Designing a minibinder against a Stenotrophomonas maltophilia RHS repeat protein

Target sequence: MADHVRDTQGRISQIGLTRTSQARQTVVNNVTYAAFGPATGWTYGNGRQLQRPLDLDYRPQAVHDPAAGRLSLGYGYDPVGSITELKNGTGSTVLAKYAYDALGRLTQTQDGTTGTPIETYGYDATGNRTARPRRQAPPATPIPQPAIA

Starting binder: NEEEELRERRAIGLREVLERYILQFPPELRLPFLLLMPELVGFVRDVDLDEDPEEIVERIFEAMEMFLQINGAPPRDPERWQEMREEVREVFQ

Predicted complex (target, then binder):
């Protein structure tokens, strides 16, 4: 069974998974929140922390692992709130750019320096994503891969 | 032995499906979900093999939906979410 714990304000503070006849696995805990808006940080079950400060409009400003030498990512937004840029978290270097169609659906991931398409997404008449070509890799920079056992 | 092989096939299959779909998520969700993925894969690797596969998949997706809530991002594309669920179900067939 999947389950959750709520803080004193009724917001999710922990997520757990339980195997039949086995101990509960905590997959996320210690969720923190700004006064309004989504979570600002949490700890994964393996002890890895993630921080997610929000901008003045309560949108994610950055996502980073506070451990030394870990990746930090920042976000740029267009006027309607869609993420258009992925940045190195402390600097102005643009690592990737994102394009959207008139309905606000993601249509491309682009190289941050050149604008060259990295991955392109199509949609059918019902709005289902029709193609996901892997020949253009997802942004090769800066999303850290989790340690995988 | 065949139990270890089944556990490994499920764990690898789940990771592969989730990675494909997570990389299509809005950029602000990708790192959060990529770091969640080892917890879900570890859960699947250790689950009792007598457990109903459909219930395993439901628990994984319930946890992922709760995680969307803490990120302030309800499912934007329910048909895409359902496609991911169906591909994960196939891993457990």
């Amino acid at each position: 069974m999947a389950d959750h714990v709520r803080d004193t304000q009724g917001r999710i503070s922990q997520i757990g998974l339980t195997r039949t006849s086995q101990a509960r696995q905590t997959v996320v805990n210690n969720v923190t929140y700004a006064a309004f808006g989504p979570a600002t940080g949490w700890t994964y079950g393996n002890g890895r922390q993630l921080q997610r400060p929000l901008d003045l409009d309560y949108r994610p400003q950055a996502v980073h692992d506070p451990a030394a030498g870990r990746l930090s990512l920042g976000y740029g937004y267009d006027p309607v709130g869609s993420i258009t840029e992925l940045k190195n978290g402390t600097g102005s270097t643009v690592l990737a750019k994102y394009a959207y169609d008139a309905l606000g659906r993601l249509t491309q991931t682009q190289d941050g320096t050149t604008g060259t398409p990295i991955e392109t997404y199509g949609y059918d008449a019902t709005g289902n994503r029709t193609a996901r070509p892997r020949r253009q890799a997802p942004p090769a920079t800066p999303i850290p891969q989790p340690a995988i056992a | 032995n065949e139990e270890e092989e089944l556990r490994e096939r499920r764990a690898i299959g789940l990771r592969e499906v989730l990675e494909r779909y997570i990389l299509q998520f809005p950029p602000e969700l990708r790192l959060p979900f990529l770091l969640l993925m080892p917890e879900l894969v570890g859960f699947v690797r250790d689950v009792d093999l007598d457990e109903d596969p459909e219930e395993i998949v439901e628990r994984i997706f319930e946890a992922m939906e709760m995680f969307l809530q803490i990120n302030g991002a309800p499912p934007r594309d329910p048909e895409r979410w359902q496609e991911m669920r169906e591909e994960v179900r196939e891993v457990f067939q």

All structures and binding effects described here came from computation, and none was measured.

For Asn71His, predicted binding held steady relative to the parent sequence, the best design so far and initially the starting binder. Asn71, on binder helix 3, hydrogen-bonded to target Arg52. Histidine kept a hydrogen bond there and also lay against target Trp42, but the backbone bond to Arg52 was lost. The mutation was not kept.

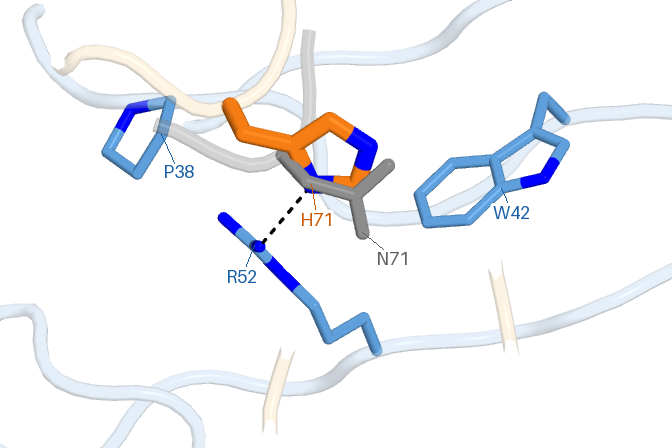
Asn71His near target Trp42 and Arg52, with the old side chain gray, the new one orange and target residues blue. Only one of the repeated predictions is pictured each time, with dashes for its possible hydrogen bonds; the text counts only contacts that most of the models share.

The next mutant was Glu28Met + Pro32Leu + Arg45Phe + Gln69Leu; modelled binding dropped sharply, with no reliable bound structure. In the parent, Glu28 on helix 2 had rested against target Pro60, Tyr75 and Ile83, while Pro32 fitted against target Trp42 and Leu50. Gln69 had touched target Ile12, and Arg45 had no lasting contact. Leucine may have been too large for the proline site, but no single mutation could be blamed.

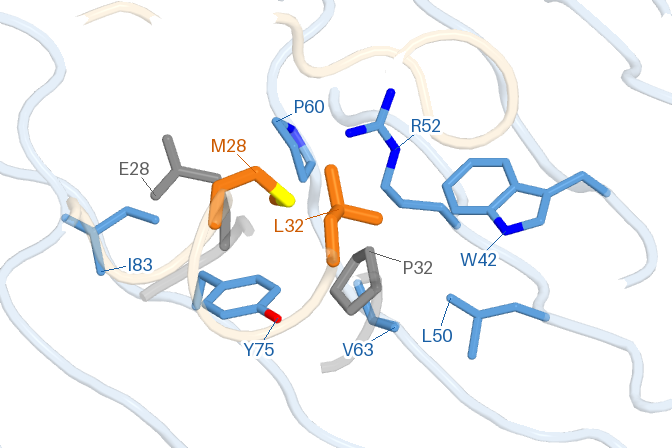
Pro32Leu and Glu28Met overlaid on the parent pose, near target Trp42, Leu50, Pro60 and Tyr75.

With Glu83Val, the binder was predicted to track the parent closely. Glu83 on helix 4 only grazed target Asn128, and valine made no lasting contact, so there was apparently little to lose. The parent stayed.

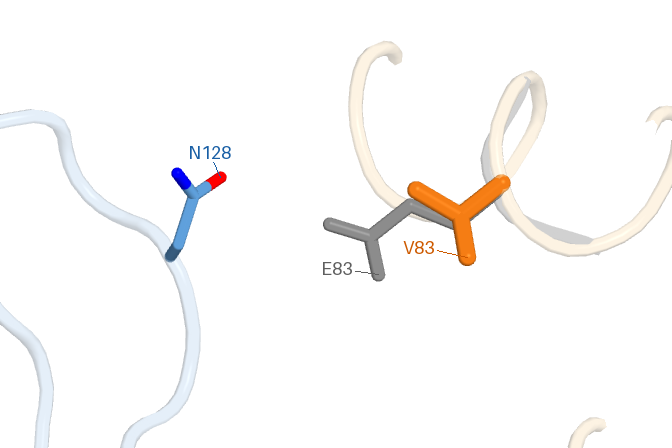
Glu83Val near target Asn128.

For Arg15His + Leu31Phe + Arg45Met + Glu83Ile, predicted binding was far lower, and no dependable complex emerged. Of the original residues, only Leu31 on helix 2 had been well seated, against target Val63 and Leu73. Crowding by the larger phenylalanine was a plausible cause, though it was not tested alone.

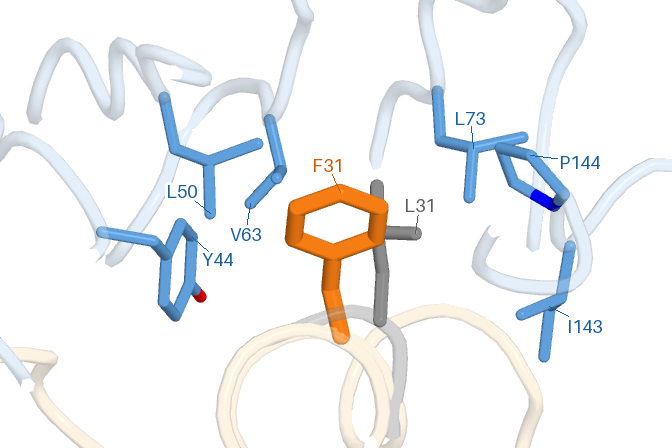
Leu31Phe overlaid on the parent pose, near target Leu50, Val63 and Leu73.

Arg30Ile was tried; binding held steady in the model. Arg30 on helix 2 brushed target Tyr98 and Leu106, and isoleucine found no stable partner. Binder Glu28 lost its contact with target Pro60, and binder Glu39 a hydrogen bond to target Gln25, without evident cost. Arginine was retained.

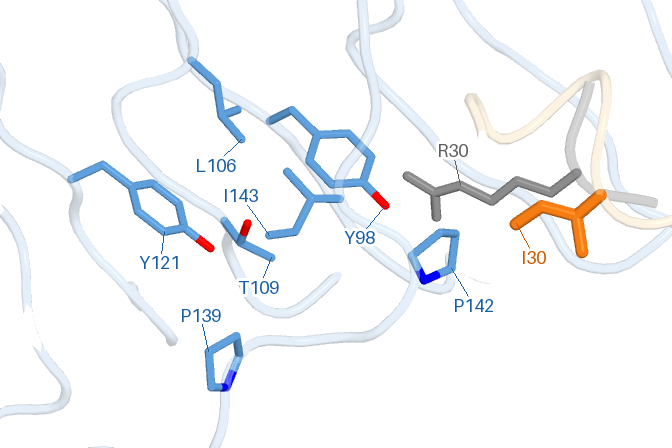
Arg30Ile near target Tyr98, Leu106 and Ile143.

With Leu36Tyr, the binder was expected to fall far short of the parent, and it could not be placed reliably on the target. Leu36 on helix 2 had nestled against target Val27 and Tyr44. Tyrosine is longer, more rigid and tipped with a hydroxyl, and probably could not fit this nonpolar site. Here the loss belonged to a single mutation.

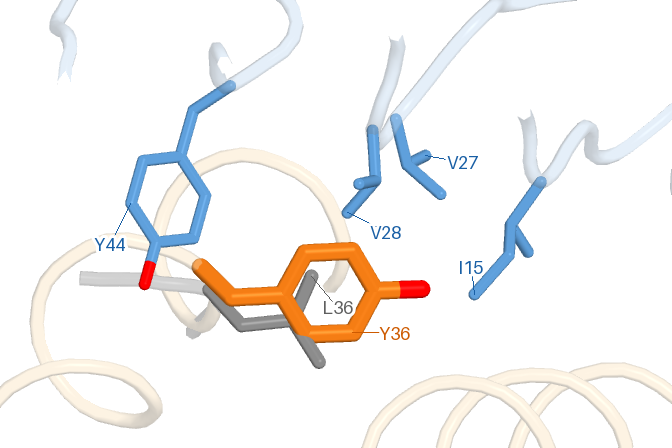
Leu36Tyr overlaid on the parent pose, near target Val27, Val28 and Tyr44.

For Arg20Asn + Leu40Glu + Arg59Glu + Met66Gly, predicted binding was lower. Met66 on helix 3 had spread across target Ala2, Asp3, His4, Ile12 and Ile15, whereas glycine, which has no side chain and favors helices poorly, scarcely reached that surface. Glu59 gained a salt bridge to target Arg19, and neither Asn20 nor Glu40 held a contact. The binder shifted, separating its Leu36 from target Val27 and breaking the hydrogen bonds between its Glu39 and target Gln25. Losing the methionine was a likely but unproven cause, and the set was dropped.

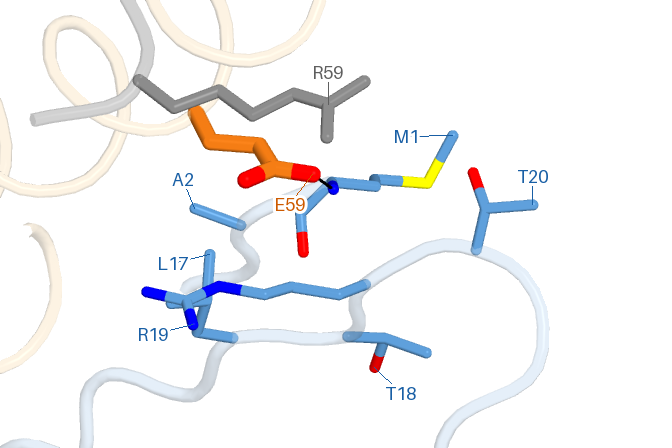
Arg59Glu near target Met1, Thr18 and Arg19.

Glu79Gln was tried; modelled binding stayed level. Glu79 on helix 4 skimmed target Thr126 and Asn128, and glutamine made no lasting contact. Binder Pro27 gained a backbone hydrogen bond to target Tyr75, and binder Pro32 reached target Val63, but the parent remained in place.

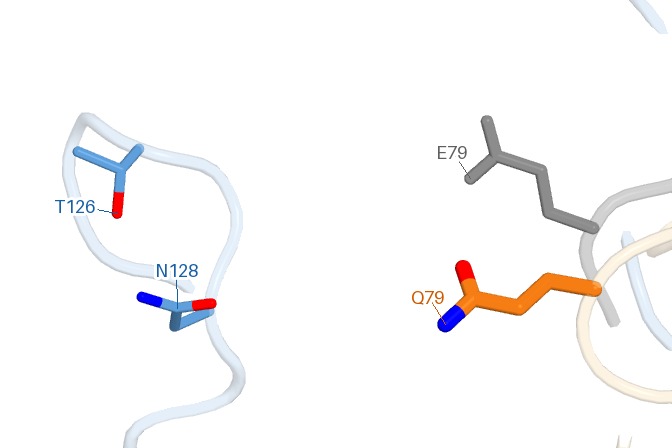
Glu79Gln near target Thr126 and Asn128.

With Leu31Ala, the binder was predicted to outbind the parent, and this mutant became the new parent sequence. Leucine had pressed against target Val63 and Leu73, while alanine only lightly touched those residues and target Leu71. The contacts did not explain the gain. Relief of crowding, or alanine's preference for helices, would fit both this result and the earlier loss in the mutant containing Phe31.

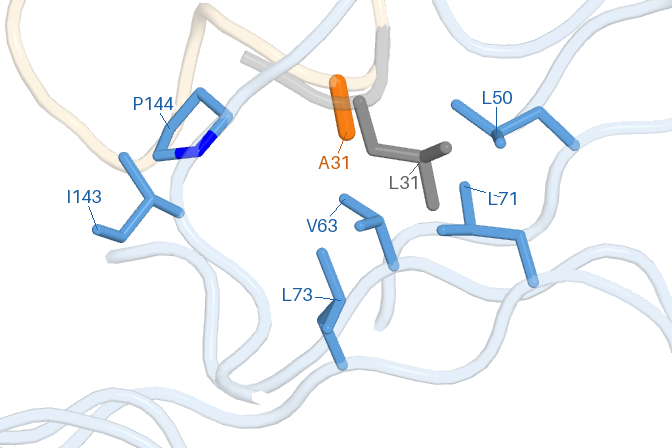
Leu31Ala near target Val63, Leu71 and Leu73.

For Arg30Glu, predicted binding was steady, and the parent was kept. A glancing contact with target Leu106 gave way to one with target Ile143. Since both isoleucine and a reversed charge were tolerated, this side chain seemed to matter little in these backgrounds.

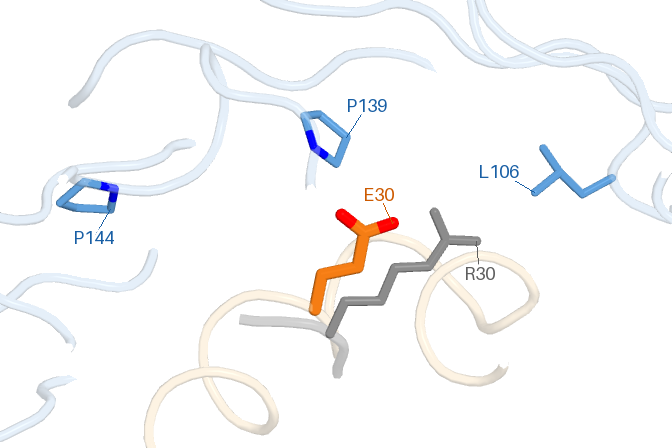
Arg30Glu near target Leu106, Pro139 and Pro144.

Arg80Ala was tried; computed binding hardly moved. Arg80 had leaned on target Asn128, and alanine lost that contact. Together with the results at binder positions 79 and 83, this suggested that helix 4 contributed little. The mutation was left out.

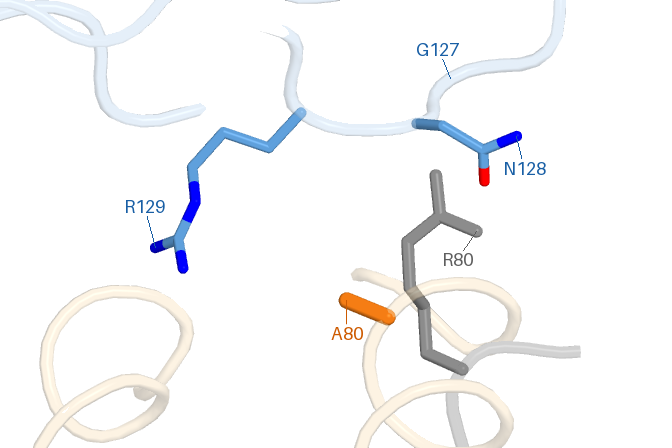
Arg80Ala near target Gly127, Asn128 and Arg129.

With Glu28Asn + Pro32Phe + Asp46Gln + Arg59Met, the binder was expected to underperform the parent badly, and its placement became uncertain. Asp46 had been marginal, and Arg59 had hydrogen-bonded to the backbone of target Thr18, which a methionine side chain cannot do. Phenylalanine again put bulk where Pro32 met target Trp42 and Leu50. Both mutants that replaced Pro32 also replaced Glu28, so their roles could not be separated.

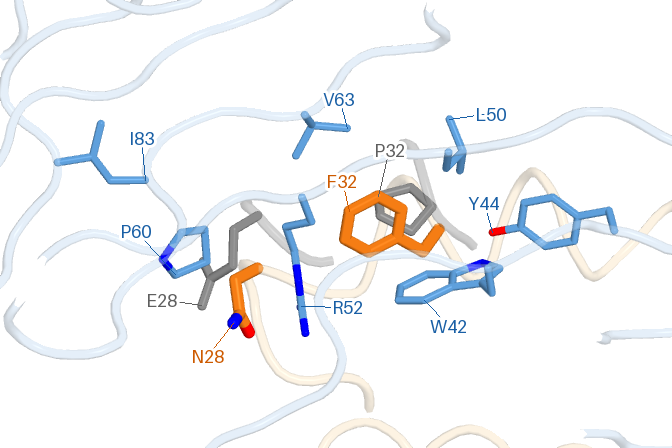
Pro32Phe and Glu28Asn near target Trp42, Tyr44, Leu50 and Pro60.

For Pro27Phe, predicted binding was higher, and the mutation joined Leu31Ala in the parent sequence. Pro27, at the start of helix 2, had touched target Ile83 and Tyr98. Phenylalanine kept both and extended to target Tyr75, Leu86 and the loop from Pro144 to Pro146. The binder shifted, bringing its Pro32 to target Val63 and its Leu35 to target Leu71, while its Phe67 left target Tyr44. The ring probably helped by filling a broad hydrophobic site that proline had only partly covered.

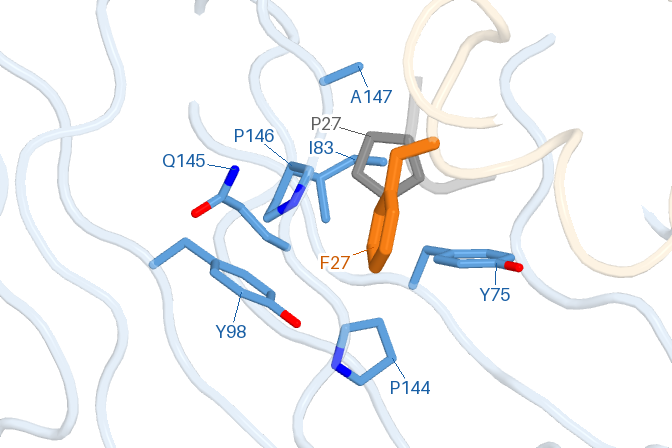
Pro27Phe near target Tyr75, Ile83, Tyr98 and Pro144.

Glu39Val + Phe43Ser + Glu62Val + Met66His was tried; modelled binding fell steeply, leaving no trustworthy complex. Glu39 had hydrogen-bonded to target Gln25 and the backbone of target Asn46, and Glu62 to the backbone of target Ala2. Valine side chains cannot make such bonds. Serine meanwhile removed the ring that covered target Leu17 and Arg19, and polar histidine replaced the flexible Met66. Any of these could have contributed.

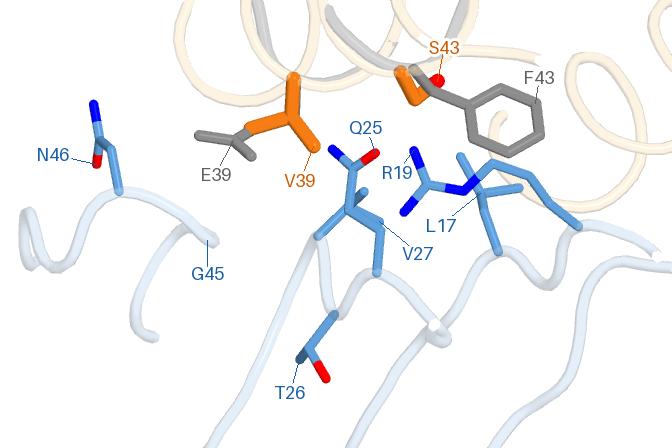
Glu39Val and Phe43Ser overlaid on the parent pose, near target Leu17, Arg19, Gln25 and Asn46.

With Glu51Asp, the binder was predicted to match the parent, which was retained. This residue, in the loop between helices 2 and 3, hydrogen-bonded to the side chain and backbone of target Thr20. The shorter acid preserved both interactions, so either length appeared adequate.

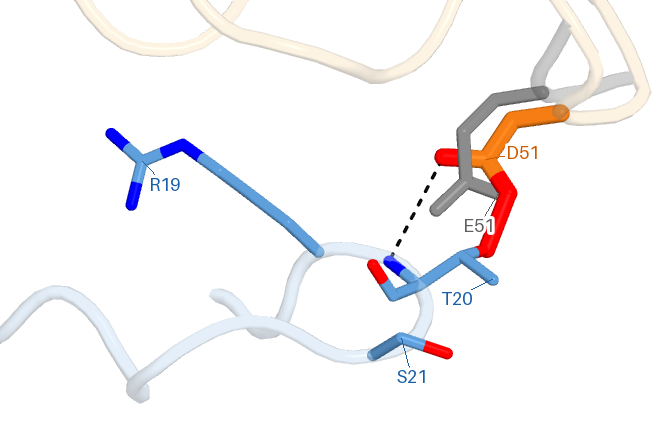
Glu51Asp near target Arg19, Thr20 and Ser21.

For Arg59Gln, predicted binding was again steady. Glutamine on helix 3 kept arginine's contact with target Met1 and its bond to the backbone of target Thr18, and added hydrogen bonds to the Thr18 side chain and the target Ala2 backbone. However, binder Met66, Phe67 and Ile70 lost contact with target Asp3, Val28 and Trp42, respectively. These changes may have cancelled, and the mutation was not adopted.

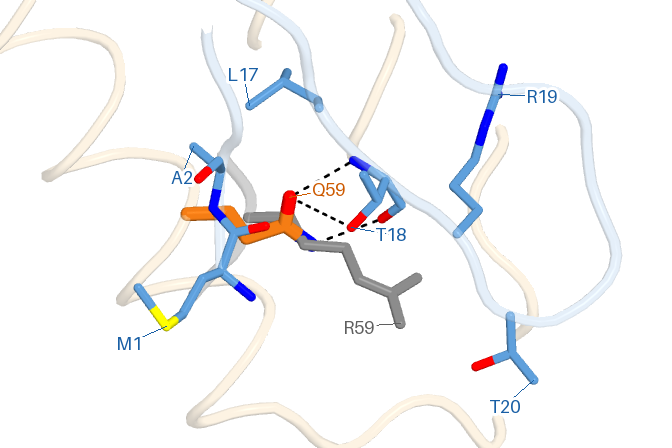
Arg59Gln near target Met1, Ala2 and Thr18.

Arg20Glu + Leu23Asp + Arg59Asp + Asn71Leu was tried; binding rose in the model, and the whole set was carried forward. Asp59 formed a salt bridge with target Arg19 and hydrogen-bonded to the backbone of target Met1 and Ala2. On helix 1, Asp23 settled against target Pro146, while Glu20 made no lasting contact. Leu71 gave up asparagine's side-chain hydrogen bond but stayed against target Trp42 and Arg52. Binder Phe67 regained target Tyr44, and binder Glu62 lost its bond to target Ala2. Placing an acid beside Arg19 made electrostatic sense, but Glu59 had formed the same bridge in a mutant predicted to bind less well, so no individual mutation could take the credit.

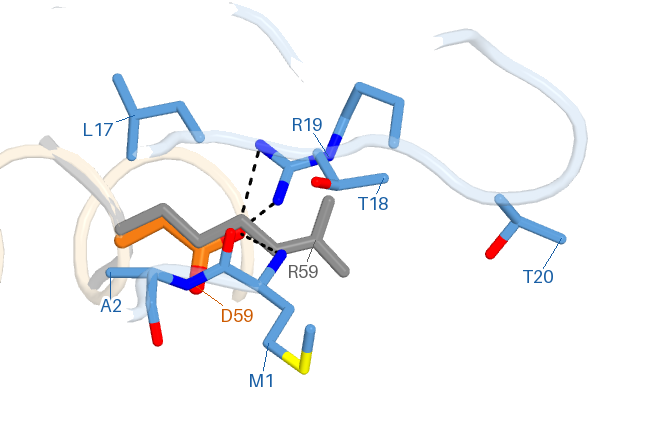
Arg59Asp near target Met1, Ala2 and Arg19.

This design was the best overall. It carried Arg20Glu + Leu23Asp + Pro27Phe + Leu31Ala + Arg59Asp + Asn71Leu, had a confidently modelled interface, and was predicted to bind far better than the starting binder.

Final sequence: NEEEELRERRAIGLREVLEEYIDQFPFELRAPFLLLMPELVGFVRDVDLDEDPEEIVEDIFEAMEMFLQILGAPPRDPERWQEMREEVREVFQ

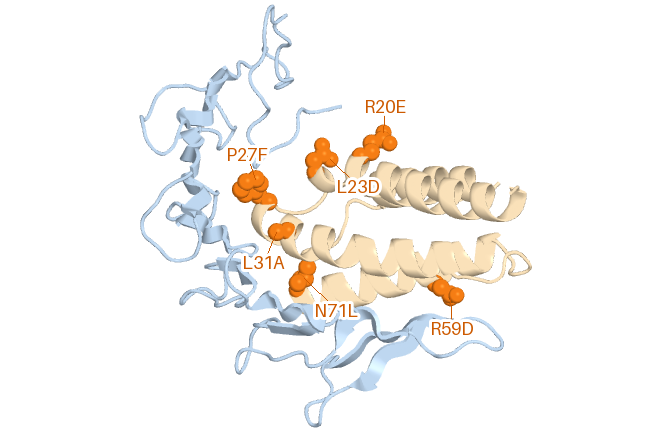
The final complex, with the target pale blue, the binder pale orange and side chains that differ from the start as orange spheres.

The predictions favored a binder that laid helices 2 and 3 across the target's strands, with nonpolar side chains sized to each site. The clearest preferences were for an aromatic ring at binder position 27, against target Tyr75, Ile83, Leu86 and Tyr98, a small alanine at 31, and leucine rather than tyrosine at 36. Pro32, Phe43 and Met66 looked worth preserving, although they were changed only in combinations. Binder Leu35, Phe67 and Ile70, never varied, covered the hydrophobic surface around target Ile15, Val31, Trp42, Tyr44 and Leu50.

At the polar edges, the favored design placed binder Glu39 by target Gln25 and Asn46, an acid of either length at 51 by target Thr20, and Asp59 by target Arg19. Position 71 accommodated asparagine, histidine or leucine, and the changes tried at 30 and on helix 4 offered little. The predictions argued against added bulk at 36, and probably at 31 and 32, and against stripping several established contacts at once.